A 69-residue minibinder against a NUDIX hydrolase

The starting design is a small protein that lays a four-stranded sheet against a NUDIX hydrolase from Alphaproteobacteria. All structures here are computed, and every binding outcome is a prediction drawn from a modeled interface, not a measurement.

Target sequence: MQVARQIAALPFRHEDDGTVRVLLVTSREAKRWIIPKGWPWPGCDDWLGAAHEAREEAGIIGRMAPTALGSFVYEKRRSTSIIPVRVTVYLLEVTDMLDDWPEKHERQRAWFTPAEAAQAVDVPGLKAMLQSVADLARSARL

Starting binder sequence: MKFLEIRIFRLKNGDDIIIVIEKNKSSKKSSEDSKRKFVVYLINHDSRKYEKPIFKSKDELIKFIKKFL

Computed backbone of the complex, before any changes:
């Protein structure tokens, strides 16, 4: 069995009260809340590809951590098959939000608390990752 | 966790430039920052290829970017 691979950015910003917010986007077809993600670019470092996907899908730019936060697996439905996809996730500290970006008219973007984001997404591994973001922010704080 | 500043520019020909700004050891002293290193990626959307030139100076970087503006 082959496991396909994707790359993703988990976008966040610091709040004045010491907490963080995370940014989610809607998927194109099902309009589900997800993080920006896509297929790896051959010959491109994955964390840079993730930064590129975040600009394309969410109109965001900032500072990237080259070390992966972790990964999660989801099941991608095809016509008559289901394949597992492992998504490697890189943190993106958002410093700029563009008013115009490639997928502006296909996706929505919104800021959530980590708890709200975990509740909003469907994939269990992503839920768990989002729930841990507050602890990561406190570790860096605090 | 270590973060690197990223800038991404869409060129007139449809390609993208990603600039990674690396801070060398920057002293808290009031002296000027030592060296900043700029790593530039040119991403061709049609072929999904990229090039990774590294520039030693701000002038070299500016000359490179001007080719695509």
């Amino acid at each position: 069995m082959q496991v396909a691979r994707q790359i993703a950015a988990l976008p966040f910003r610091h709040e004045d009260d010491g907490t963080v917010r995370v940014l989610l986007v809607t998927s194109r077809e099902a309009k589900r809340w997800i993080i920006p993600k896509g297929w790896p670019w051959p010959g491109c470092d994955d964390w840079l590809g993730a930064a590129h996907e975040a600009r394309e899908e969410a109109g965001i730019i900032g500072r990237m951590a080259p070390t992966a936060l972790g990964s999660f697996v989801y099941e991608k439905r095809r016509s008559t098959s289901i394949i597992p996809v492992r998504v490697t996730v890189y943190l993106l500290e958002v410093t700029d939000m563009l008013d115009d970006w490639p997928e502006k008219h296909e996706r929505q973007r919104a800021w959530f608390t980590p708890a709200e984001a975990a509740q909003a997404v469907d994939v269990p591994g992503l839920k768990a990752m989002l729930q841990s973001v507050a602890d990561l922010a406190r570790s860096a704080r605090l | 966790m270590k973060f690197l500043e990223i800038r991404i520019f869409r060129l007139k020909n449809g390609d993208d430039i990603i600039i990674v700004i690396e801070k060398n050891k920057s002293s808290k002293k009031s002296s000027e920052d030592s060296k900043r290193k700029f790593v530039v990626y040119l991403i061709n959307h049609d072929s999904r290829k990229y090039e990774k030139p590294i520039f030693k100076s701000k002038d070299e970087l500016i000359k490179f970017i001007k080719k695509f503006l």

The binder's first strand pairs with a target loop through backbone hydrogen bonds, from binder L4 to target M64 and binder I6 to target G62. Just ahead of it, binder F3 rests among target F12, R63, M64, A65, L91 and E93. Binder I8, I18, V20 and Y41 cover the target helix carrying W47, L48, H52 and R55, while binder R10 and D16 make polar contacts with target E56 and H52, respectively. Binder I43, H45, R48 and Y50 meet the target loop from W41 to C44. Each candidate carries binder mutations made on the baseline, the best design up to that point.

Candidate 1. Where L4F/R48F is made, predicted affinity is preserved. Binder F4 keeps the leucine's contacts with target W47 and P66 and its backbone bond to M64. Binder F48 lies against target W41, as the arginine does, and also reaches P42. Both sites appear to accept an aromatic ring, but the baseline stays.

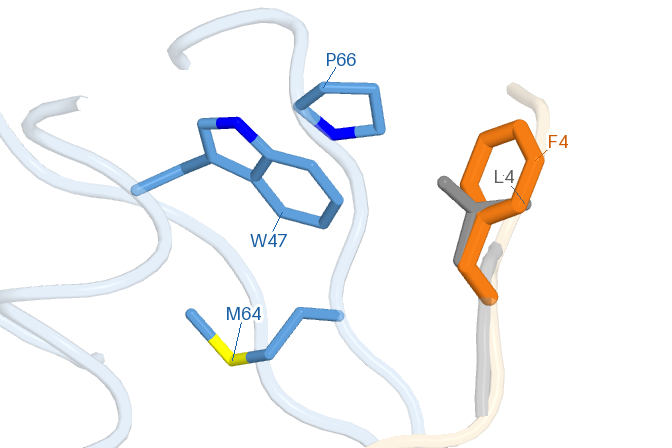
L4F beside target W47, M64 and P66, with the old side chain in gray, the new one in orange and target residues in blue. Only one of the repeated predictions is pictured each time, with dashes for its possible hydrogen bonds; only those that persist from model to model count as bonds in the text.

Candidate 2. The modeled interaction of K2V/Y50F keeps the strength of the baseline. Binder position 2 only grazes the target with either side chain. Without its hydroxyl, binder F50 loses the hydrogen bond to the target G43 backbone and touches only C44. Elsewhere, binder D16 gains a salt bridge to target R55 and binder I43 reaches target H52, which may compensate. Neither mutation is kept.

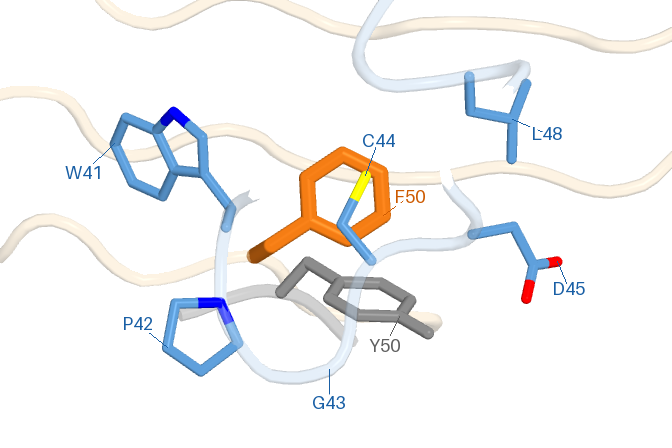
Y50F beside target W41, P42, G43, C44, D45 and L48.

Candidate 3. The predicted effect of F3L/R10G on binding is unfavorable. The complex cannot be modeled reliably, so the new contacts are unknown. Leucine offers less surface to the site around target F12 and L91, and glycine removes the salt bridge to target E56 and may loosen the strand. Either could be responsible.

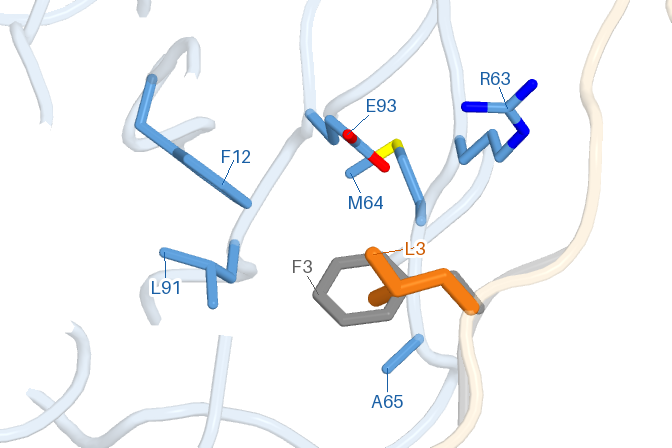
F3L beside target F12, R63, M64, A65, L91 and E93.

Candidate 4. I17D is predicted to engage the target far less strongly than the baseline does. Binder I17 has no steady target contact, and the variant yields no dependable placement. Because strand side chains alternate faces, I17 probably points into the binder's core, where a charge would be costly.

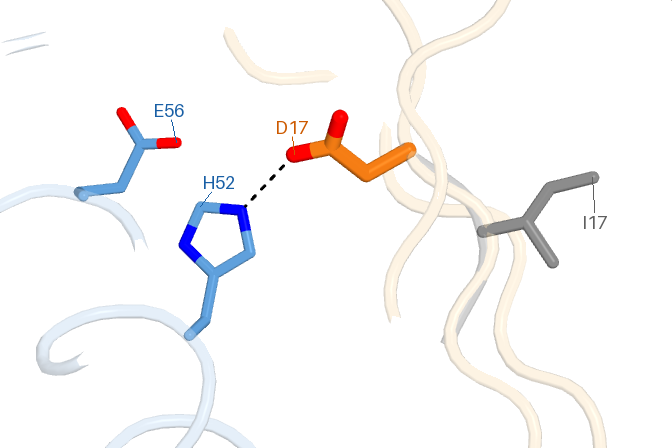
I17D with target H52 and E56.

Candidate 5. With H45N/K49T, modeled engagement likely intensifies. Binder H45 leans on target W41, whereas N45 hydrogen-bonds to target H52, a suitable partner for an amide. Binder T49 only brushes target W41. Binder R10 also settles against target R55, and binder D16 loses its close packing with target H52. The new hydrogen bond is a plausible cause, but the mutations are not separated. The pair enters the baseline.

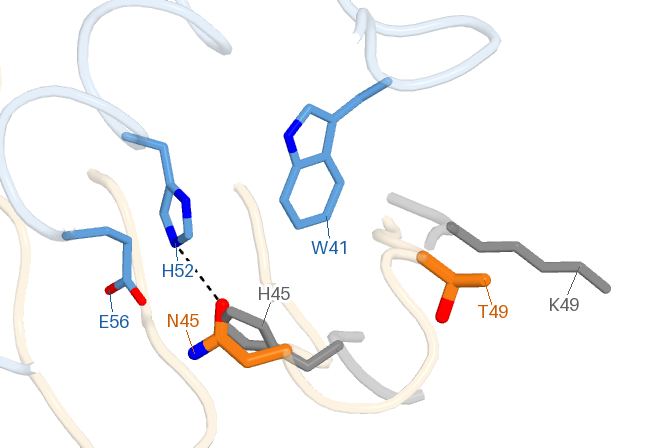
H45N/K49T with target W41, H52 and E56.

Candidate 6. For F3I/N45D, the prediction is a large loss of affinity. No trustworthy binding geometry emerges. Isoleucine may cover the target's F12 and L91 site less well than a flat ring, and aspartate brings a negative charge to a region already holding binder D16 and target E56.

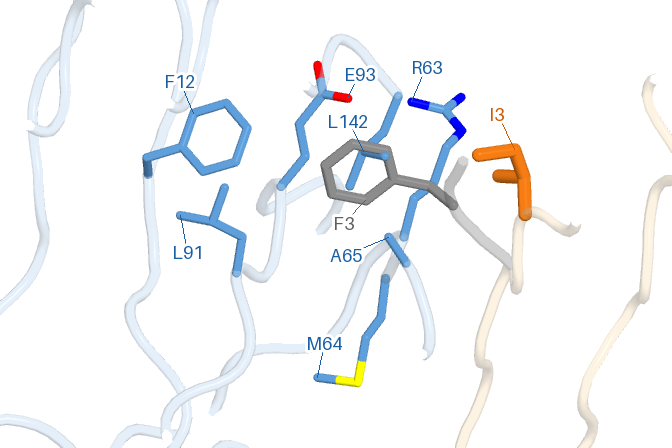
F3I beside target F12, R63, M64, A65, L91, E93 and L142.

Candidate 7. Where I8V/Y41L is made, predicted affinity drops. Binder V8 keeps target R55 and adds I61. Binder L41, however, gives up the tyrosine's contact with target L48 and merely skims C44, and binder I18 also leaves L48. Uncovering this hydrophobic target residue is a likely cost of the pair.

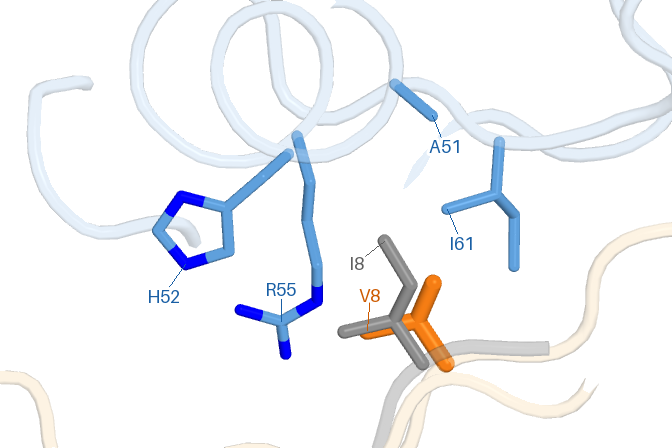
I8V beside target A51, H52, R55 and I61.

Candidate 8. The modeled interaction of R10F/V20I loses much of its strength against the baseline. The binder's position becomes uncertain. Phenylalanine cannot replace the salt bridge to target E56, and the larger I20 may crowd target W47, but their shares cannot be assigned.

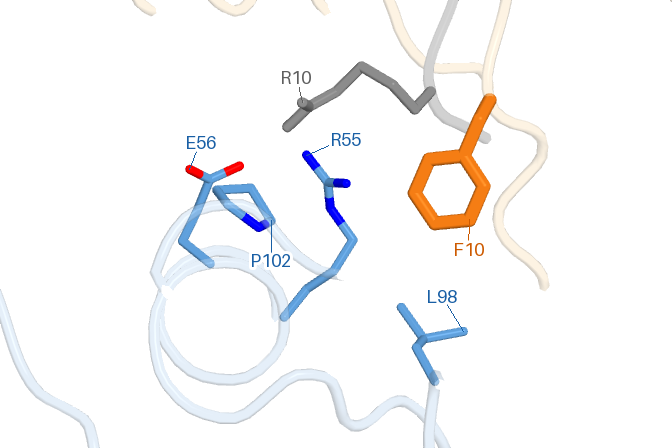
R10F with target R55, E56, L98 and P102.

Candidate 9. The predicted effect of I17D, now on the H45N/K49T baseline, is strongly unfavorable. Again no reliable complex is obtained, consistent with a structural role for the isoleucine.

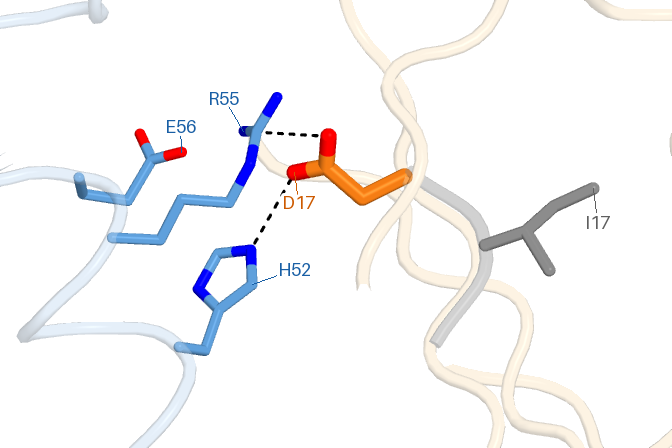
I17D with target H52, R55 and E56.

Candidate 10. I43L is predicted to engage the target more strongly than the baseline does. Binder L43 retains target W41 and also reaches H52, and binder D16 regains close packing with H52. Leucine branches farther from the backbone than isoleucine, which probably helps it span the two rings. This mutation earns the credit alone and joins the baseline.

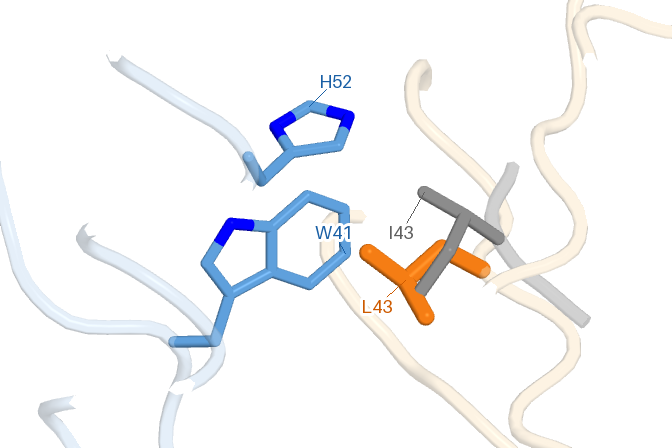
I43L beside target W41 and H52.

Candidate 11. With K2Y/E5D, modeled engagement likely remains steady. Binder Y2 now rests on target P66 and binder D5 on target R63, where the original residues make only glancing contact. These peripheral additions seem to be worth little, and neither is kept.

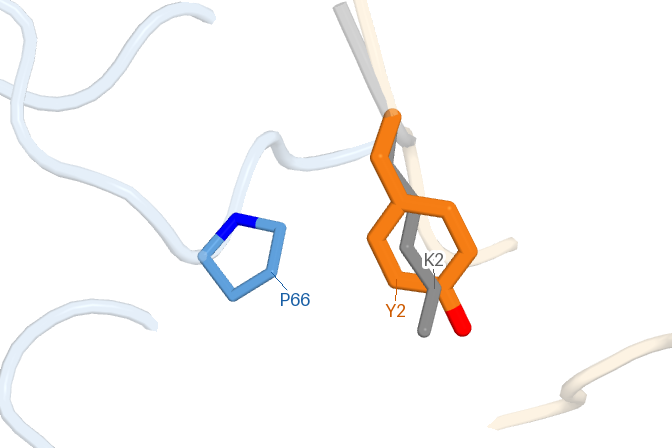
K2Y beside target P66.

Candidate 12. For K2V/I21T, the prediction is a gain of affinity. Binder V2 skirts target M64, A65 and P66 just as lysine does, and binder position 21 has no steady target contact before or after. The contacts do not explain the gain. Both mutations are carried forward.

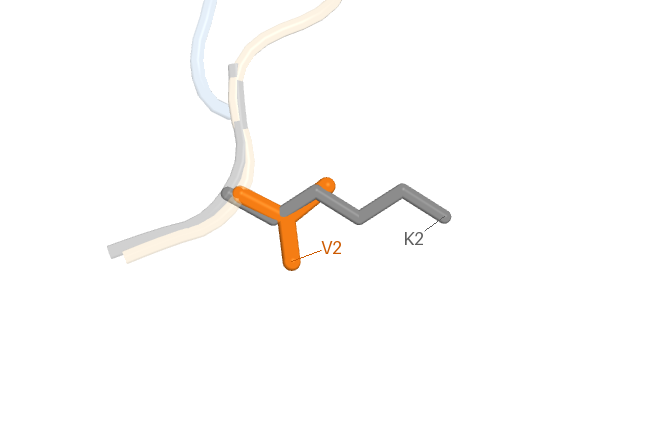
K2V, with no target residue near enough to be drawn.

Candidate 13. Where Y50F/I62M is made, predicted affinity climbs. Binder F50 stays against target G43 and C44 without the tyrosine's hydrogen bond, so the hydroxyl appears dispensable. Binder M62 lies in a helix, off the interface, and binder R10 loses its packing with target R55. No new contact accounts for the improvement. The pair joins the baseline.

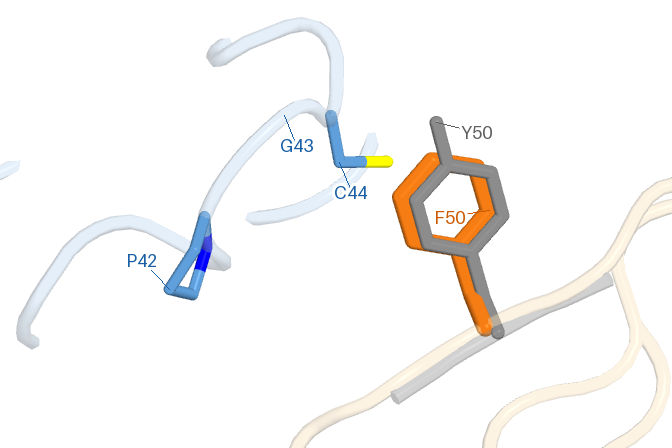
Y50F beside target P42, G43 and C44.

Candidate 14. The modeled interaction of I6V/L61A loses considerable strength against the baseline. Binder V6 keeps the backbone bond to target G62 and the contact with M64 but no longer reaches A51. Binder I18 lets go of target L48 and H52, and binder Y41 of target C44. Binder A61, away from the target, may additionally leave a cavity in the fold.

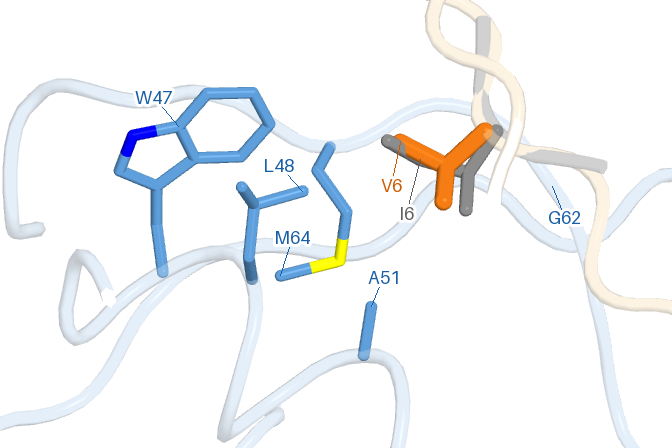
I6V beside target W47, L48, A51, G62 and M64.

Candidate 15. The predicted effect of I6V/N44K is unfavorable. Binder position 44 hardly meets target W41 with either residue. The contacts lost at binder positions 6, 18 and 41 match those in candidate 14. This suggests that the shorter valine alters how the sheet sits, although I6V is not tested alone.

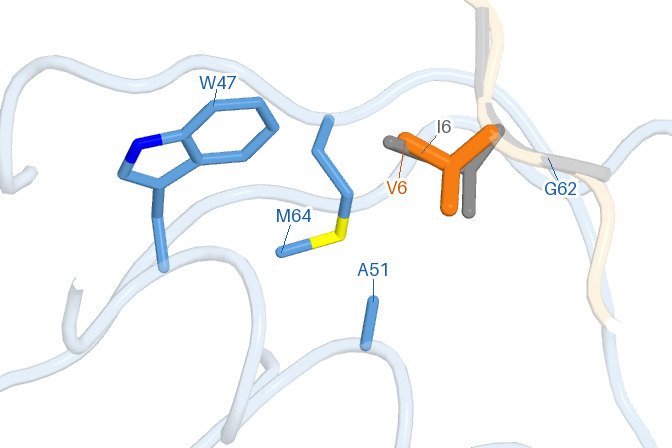
I6V beside target W47, A51, G62 and M64.

Candidate 16. F3L/R10W is predicted to engage the target far less strongly than the baseline does. Binder L3 retains only target R63 and A65, and binder M1 loses target L91. Binder W10 lies against target R55 but forfeits the salt bridge to E56. Binder K23 also approaches the like-charged target R63, while binder D16 and Y41 lose packing with target H52 and C44, respectively. Both ends of the first strand appear weakened.

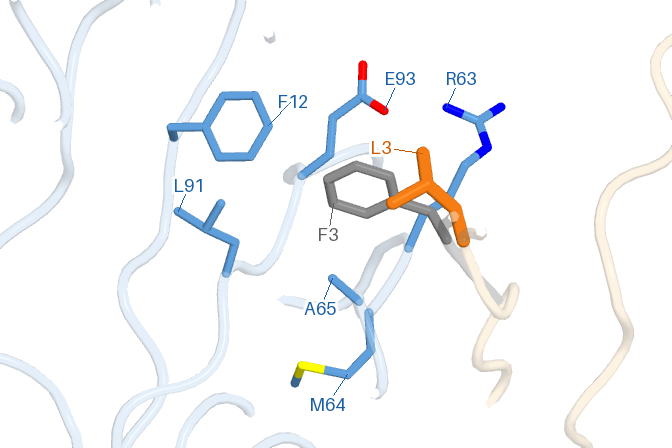
F3L beside target F12, R63, M64, A65, L91 and E93.

Candidate 17. With I17D on the current baseline, modeled engagement likely fades sharply. Here a complex is obtained: binder D17 hydrogen-bonds to target H52 and forms a salt bridge with R55, close to the like-charged E56. It displaces binder D16 from H52. The strand seems to rearrange to turn the charge out of the core, at a cost the new contacts do not repay.

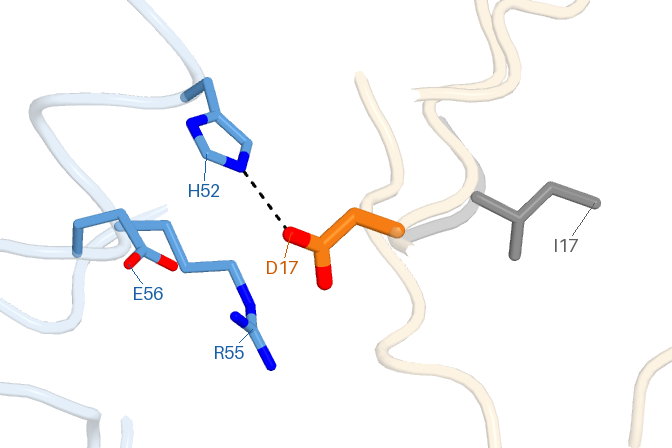
I17D beside target H52, R55 and E56.

Candidate 18. For I6V/I17D, the prediction is a large loss of affinity. Binder D17 again takes target H52 from binder D16. Binder V6 trades target A51 for L48, binder I8 moves onto A51, and binder T21 now meets target W47 and L48. This reshuffling also suggests a distorted sheet, and I17D alone is enough for a predicted loss of this kind.

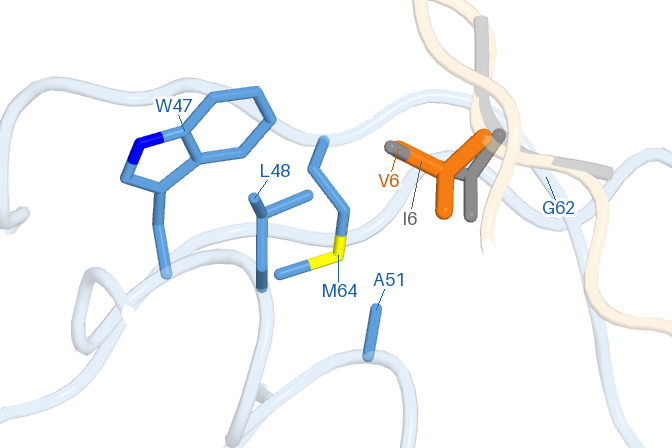
I6V beside target W47, L48, A51, G62 and M64.

The best design is candidate 13, which carries K2V/I21T/I43L/H45N/K49T/Y50F/I62M. It is predicted to bind far better than the start, and its interface is modeled with confidence.

Final binder sequence: MVFLEIRIFRLKNGDDIIIVTEKNKSSKKSSEDSKRKFVVYLLNNDSRTFEKPIFKSKDELMKFIKKFL

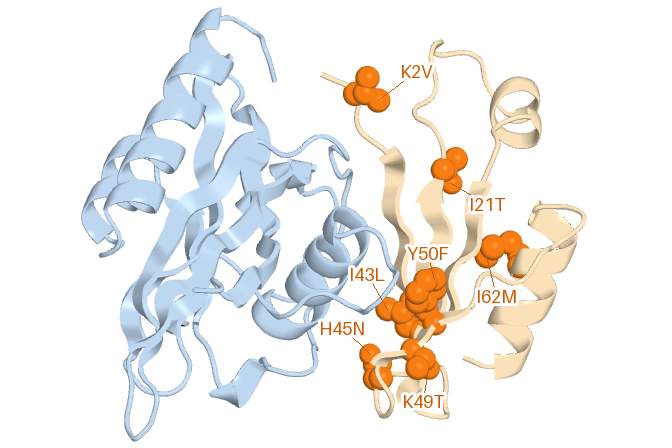
The whole final complex, with the target in pale blue, the binder in pale orange and side chains that differ from the start as orange spheres.

The predictions favor a binder that pairs its edge strand with target G62 and M64 and covers the adjacent helix with hydrophobic side chains. They favor phenylalanine at binder position 3 for the site around target F12 and L91, leucine or phenylalanine at 4 and valine at 20 for target W47, isoleucine at 6 for target A51, and I18 and Y41 for target L48. Around target H52, they favor leucine at binder position 43, bridging to target W41, with N45 and D16 as hydrogen-bond partners. Binder R10 supplies the charge for target E56, and an aromatic ring at binder position 50 suits target G43 and C44.

The clearest thing to avoid is aspartate at binder position 17, where isoleucine probably supports the fold. Smaller side chains at binder positions 3, 6 and 41, and removal of R10, also accompany predicted losses, though only in combination with other mutations.